A nanobody against a Neisseriaceae HMA domain

The surface covered by this nanobody comprised a stretch of β-sheet and an adjoining helix on an HMA domain-containing protein from Neisseriaceae. All structures and binding outcomes here came from computation, with none measured.

Target sequence: MAQTRLTASGVSSQADVDKIVTAGEAVAGARFVNVKLDDGTVVVTHSDDFNVEDFKTALKAAGYPAV

Starting nanobody: QVQLQESGGGLVQAGGSLRLSCAASGNTSGIVRSGWYRQAPGKERELVAGIDSGGSTNYADSVKGRFTISRDNAKNTVYLQMNSLKPEDTAVYYCAVLDELDEDIGLFRDYWGQGTQVTVSS

The predicted pose of the binder on its target:
Amino acid sequence: MAQTRLTASGVSSQADVDKIVTAGEAVAGARFVNVKLDDGTVVVTHSDDFNVEDFKTALKAAGYPAV
Amino acid sequence: QVQLQESGGGLVQAGGSLRLSCAASGNTSGIVRSGWYRQAPGKERELVAGIDSGGSTNYADSVKGRFTISRDNAKNTVYLQMNSLKPEDTAVYYCAVLDELDEDIGLFRDYWGQGTQVTVSS
Repeated sequence: MAQTRLTASGVSSQADVDKIVTAGEAVAGARFVNVKLDDGTVVVTHSDDFNVEDFKTALKAAGYPAV
Repeated sequence: QVQLQESGGGLVQAGGSLRLSCAASGNTSGIVRSGWYRQAPGKERELVAGIDSGGSTNYADSVKGRFTISRDNAKNTVYLQMNSLKPEDTAVYYCAVLDELDEDIGLFRDYWGQGTQVTVSS
């Protein structure tokens, strides 16, 4: 198990958190996504075959670009 | 440090119901999110339903309106009520939790159950 930390834009409510979690956990190799509402920190736990760029793309498509 | 025990799986006819249970033991105080995931043969594992420590829930579109996740904090147990089951719901269902080990640096660990088979016959 590994984890990756990013910061997402546009996180202001629990609805935003729920959308990020749903979009992020659909990415291949992603296991759990945790989002801190107060600063937009996103942590994903994942397998070794996880692709961070695919994850970022999924979040951007959901409306939450992350870096 | 956290052990998960799933129960409630089995064989059921289409249109039927099952209730899955996931009892957590060990040091459960850091658990920030719990969920049910499923994996059919040859397919990727997918989120079915999740619940966070504040009680907020989310569901996969394919189960929305049919499945309900809930939690009993006194028993450290998470439930998945599955109604109106379809053959495409056939999968191994995994209970899983996300444990926050250190909130200052954001260190997490996930724990997974061994899975319970749900088979929905037509």

Residues are numbered sequentially along each chain, without an antibody scheme. At the start, the target's Phe32 lay against binder residues Arg33, Tyr37, Ala96, Leu98, Asp110 and Trp112. CDR2 faced the helix, while CDR3 ran across the sheet. Each design was compared with its parent sequence, the best found up to that point.

All told, the S56H+D110E variant was predicted to bind the target more strongly. In CDR2, His56 gave up serine's hydrogen bond to target Asp18, but bonded to Gln14 and lay against both. In CDR3, the longer Glu110 kept aspartate's contacts with target Phe32 and Thr45, reached Met1 and formed a salt bridge with Arg31. Either change could have supplied the gain, and both entered the parent sequence.

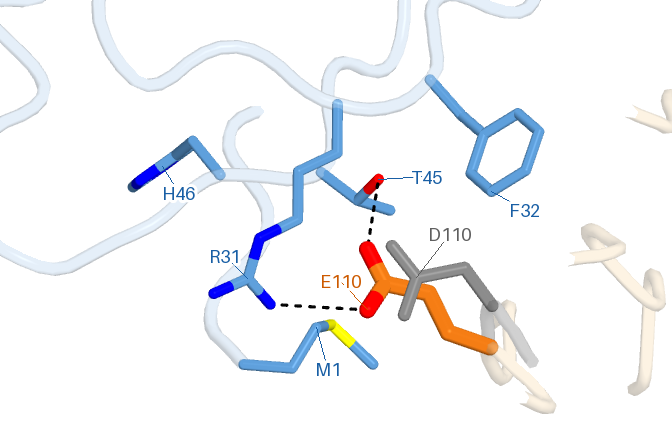
D110E beside target Met1, Arg31, Phe32 and Thr45, with the old side chain gray, the new one orange and target residues blue. These views use one predicted model apiece and draw its polar contacts as dashes; the text counts only contacts that most of the models share.

The N58D+G106L variant was expected to show far weaker binding than the parent sequence, and no reliable complex emerged. Asn58 of CDR2 had been hydrogen-bonded to target Glu25, which an aspartate might repel. Gly106 of CDR3 had skimmed target Gln3, Arg5 and Val43, perhaps leaving little room for leucine.

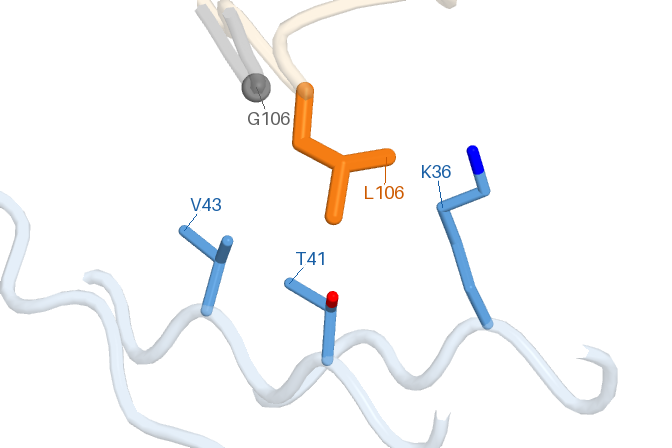
G106L with target Lys36, Thr41 and Val43.

The binder with L98I+I105R was modelled as binding far less avidly, with no settled placement. In CDR3, Leu98 had rested on target Phe32, and the backbone of Ile105 had bonded to Arg5. Altered branching may have spoiled the first contact, or a new positive charge near Arg5 the second.

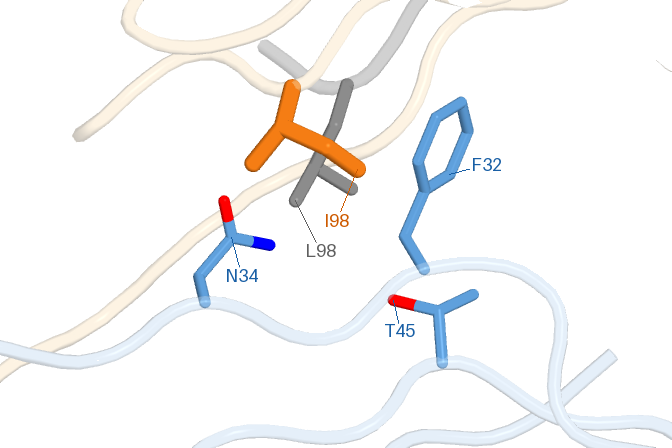
L98I with target Phe32, Asn34 and Thr45.

A96L probably left the binder holding the target far less tightly, according to the prediction. The methyl group of Ala96, at the base of CDR3, had touched target Phe32. Leucine gave no dependable complex, suggesting that this hydrophobic spot had room only for a small side chain.

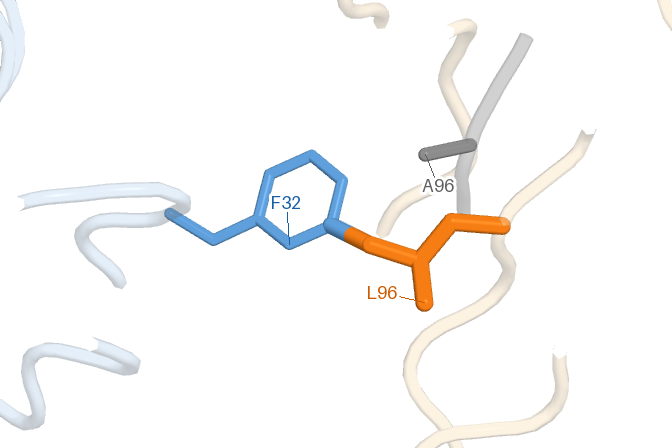
A96L beside target Phe32.

Overall, the F108L+E110D variant was computed to bind more weakly, and its position was uncertain. The ring of CDR3's Phe108 had covered target Asn34 and Val43, and leucine offered less flat surface. Aspartate had already served at 110 in the starting nanobody, so suspicion fell on the lost ring, though the changes were not separated.

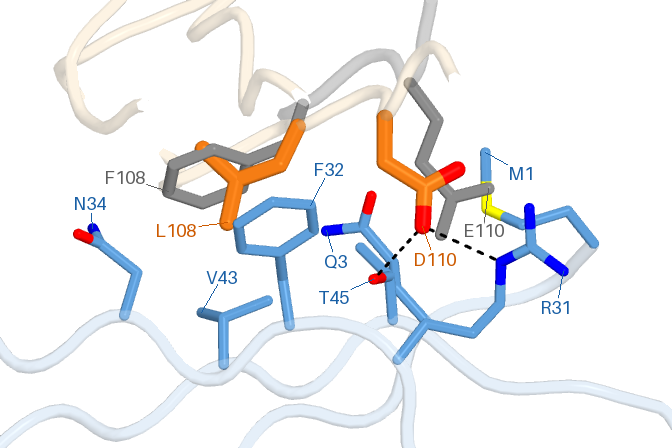
F108L+E110D with target Gln3, Arg31, Phe32, Asn34, Val43 and Thr45.

The R33Q variant was predicted to show far weaker binding than its parent. Arg33 of CDR1 had formed a salt bridge with target Glu25 while lying against Phe32. Shorter, neutral glutamine could not supply that charge pairing, which may explain why no credible complex was found.

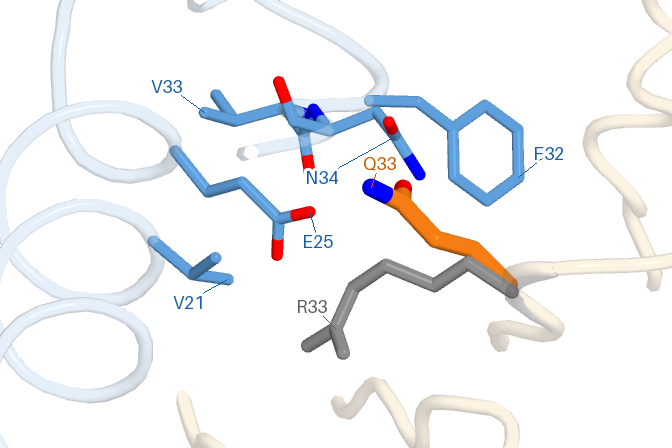
R33Q laid onto the earlier design's pose, with target Val21, Glu25 and Phe32.

The binder with V32T+F108H was expected to bind far less avidly and could not be placed reliably. Val32 of CDR1 had only grazed target Asn34. Histidine kept a ring at 108, but a smaller, more polar one, plausibly a poorer partner for target Val43. An effect of threonine on CDR1 remained possible.

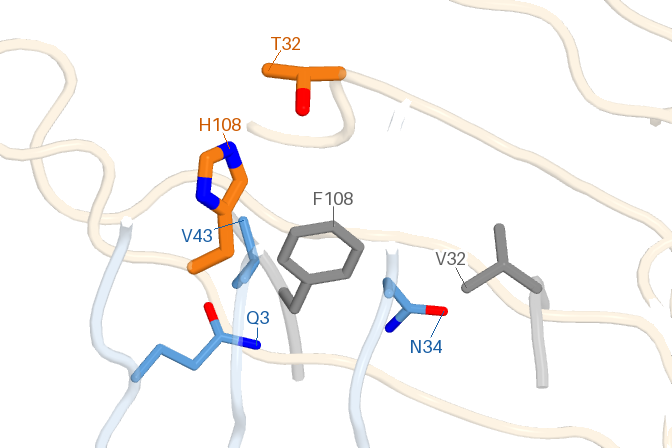
V32T+F108H with target Gln3, Asn34 and Val43.

G106S+F108I left the binder attached far less tightly in the prediction, without a clear orientation. Serine added a side chain where CDR3 passed close to the target's sheet, and isoleucine replaced the flat ring over Asn34 and Val43. Either might have disturbed the backbone hydrogen bond from binder residue 108 to target Gln3.

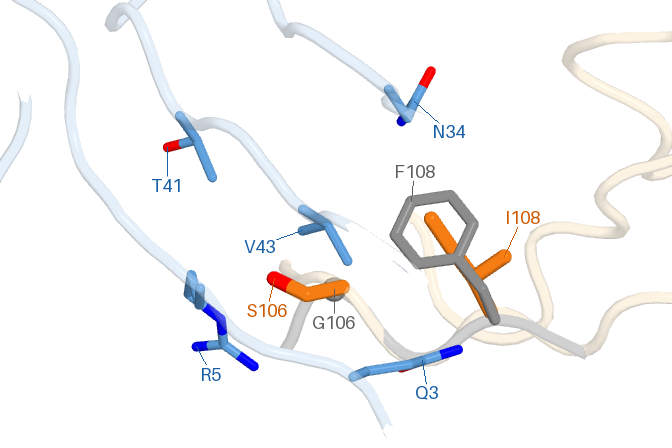
G106S+F108I with target Gln3, Arg5, Asn34 and Val43.

On balance, the H56R+E100D variant was modelled as binding more weakly, with an unresolved fit. His56 had nestled against target Gln14 and Asp18, and Glu100 of CDR3 had paired with Lys36. Arginine may have fitted the helix poorly despite its complementary charge, or aspartate may have fallen short of the lysine.

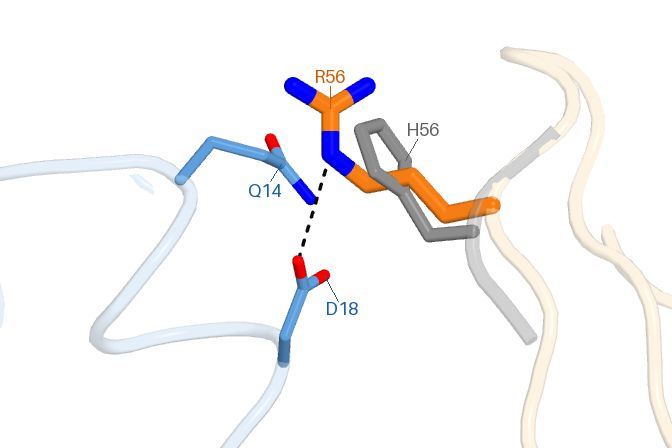
H56R with target Gln14 and Asp18.

The H56Q+E110T variant was computed to show far weaker binding than the parent sequence, and no trustworthy arrangement appeared. Glutamine removed the ring that had lain on target Gln14 and Asp18, while threonine removed the charge that had paired with Arg31.

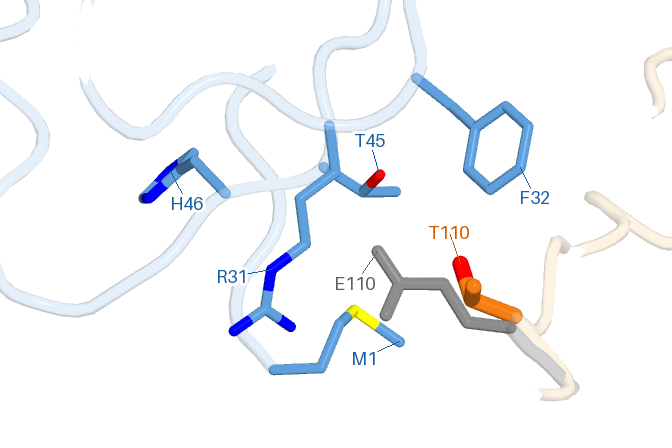
E110T laid onto the earlier design's pose, with target Met1, Arg31, Phe32 and Thr45.

The binder with E110T alone was predicted to bind far less avidly, again without a defined complex. Threonine could hydrogen-bond, but it was short and uncharged, so the site between target Arg31 and Thr45 apparently needed a carboxylate. This change sufficed to explain the preceding result, leaving the effect of H56Q unknown.

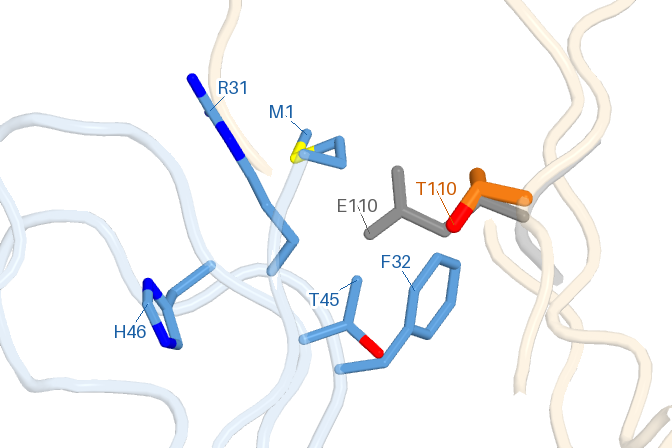
E110T with target Met1, Arg31, Phe32 and Thr45.

A96V+V97A was expected to leave the binder gripping far less tightly, and its placement was doubtful. Valine, like leucine, added bulk where Ala96 met target Phe32. Binder Val97 had scarcely met that ring, although shrinking it could have unsettled the base of CDR3.

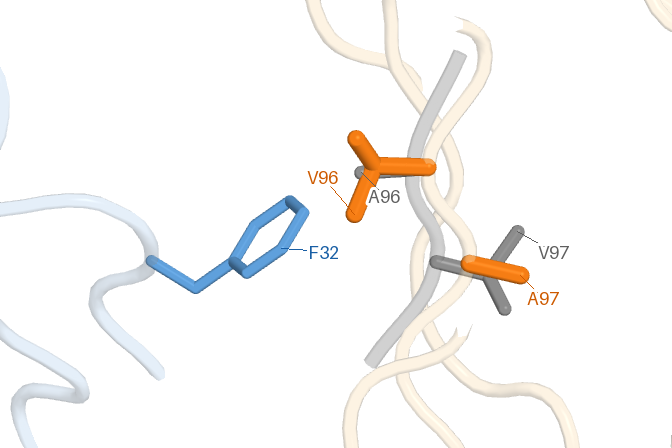
A96V+V97A beside target Phe32.

Taken together, the N58Y+E110Y changes gave far weaker predicted binding and no convincing complex. Large rings replaced the binder's hydrogen-bond partner for target Glu25 and its salt-bridge partner for Arg31. Losing the acid at 110 had already proved costly, so tyrosine at 58 could not be judged separately.

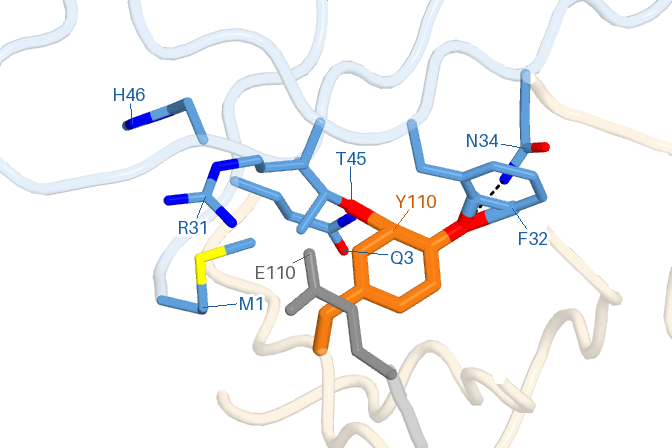
E110Y with target Met1, Arg31, Phe32, Asn34 and Thr45.

The S34N variant was expected to show binding roughly on par with the parent sequence. Serine and asparagine at this CDR1 position both merely brushed target Phe32, so little altered at the interface. The change was not kept.

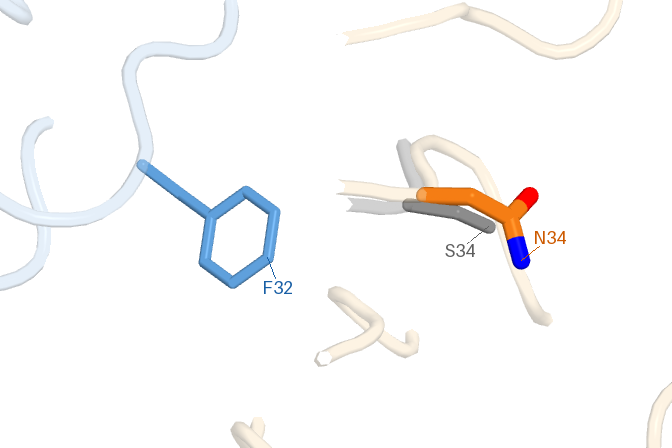
S34N beside target Phe32.

The binder with N58L was predicted to bind more avidly than its parent. Leucine surrendered the hydrogen bond to target Glu25 and settled against Asp18 and Val21, so nonpolar contact apparently suited this part of the helix. Binder Tyr37 left target Arg31 and bonded to Glu25, binder Arg33 bonded to the backbone of target Val33, and binder Glu44 no longer sat near the like-charged target Asp49. N58L joined the parent sequence.

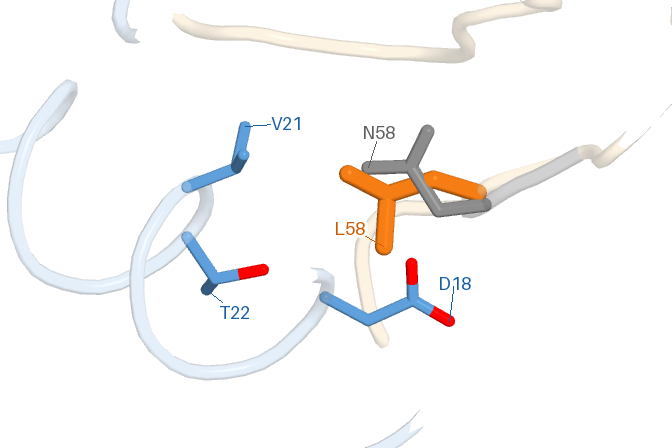
N58L with target Asp18, Val21 and Thr22, the old binder laid onto the new pose.

L107T+F108A left the binder holding on far less tightly in the computation, with no firm placement. Leu107 of CDR3 had made only glancing contact with target Gln3, whereas Phe108 had covered Gln3, Asn34 and Val43. Removing the ring seemed the likelier cause, although position 108 was never changed alone.

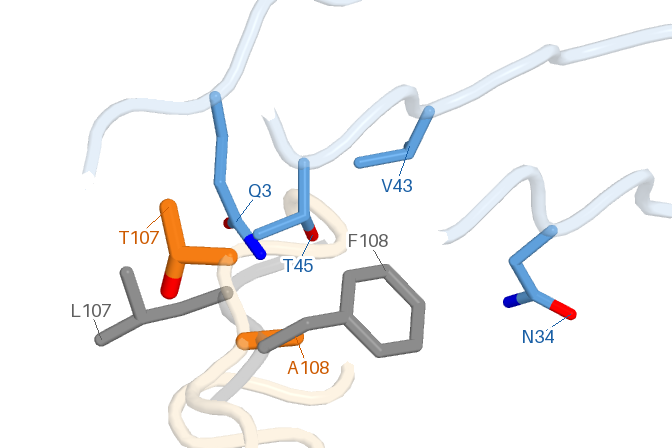
L107T+F108A with target Gln3, Asn34, Val43 and Thr45.

All told, the D52S+E110D variant was predicted to bind far more strongly, and both changes were kept. Asp52 of CDR2 had made slight contact with target Gln14, and serine made no lasting contact. Asp110 let go of target Met1 but retained Arg31, Phe32 and Thr45, while binder Trp112 regained contact with Arg31. These shifts did not readily explain so large a gain. Removing a negative charge near the acidic helix may have helped, but neither change was tested alone.

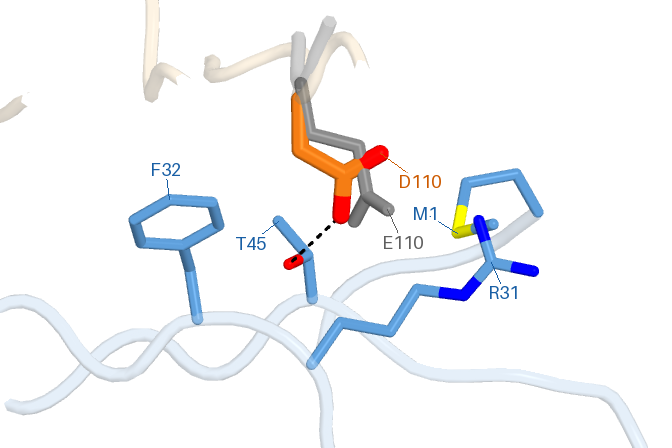
E110D with target Met1, Arg31, Phe32 and Thr45.

This design was the best overall, with a confidently modelled interface and far stronger predicted binding than the start. It carried D52S+S56H+N58L, position 110 having returned to aspartate.

Final nanobody: QVQLQESGGGLVQAGGSLRLSCAASGNTSGIVRSGWYRQAPGKERELVAGISSGGHTLYADSVKGRFTISRDNAKNTVYLQMNSLKPEDTAVYYCAVLDELDEDIGLFRDYWGQGTQVTVSS

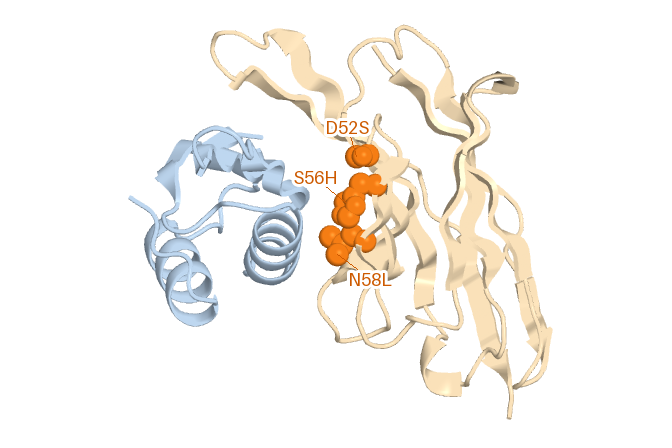
The whole final complex, with the target pale blue, the binder pale orange and side chains that differ from the start as orange spheres.

The predictions favored a binder that enclosed target Phe32 with a small Ala96 and the larger Tyr37, Leu98 and Trp112. Around that center, they favored Arg33 opposite target Glu25 and an acid at 110 opposite Arg31 and Thr45. Along the helix, they preferred leucine at 58 and, on evidence from paired changes, histidine at 56 and serine at 52. Over the sheet, the best design retained Phe108 on target Asn34 and Val43, Gly106 beside Gln3, and Glu100 opposite Lys36, though these too were tested only in pairs. The clearest things to avoid were bulk at 96 and loss of charge at 33 or 110, followed by replacement of the phenylalanine at 108.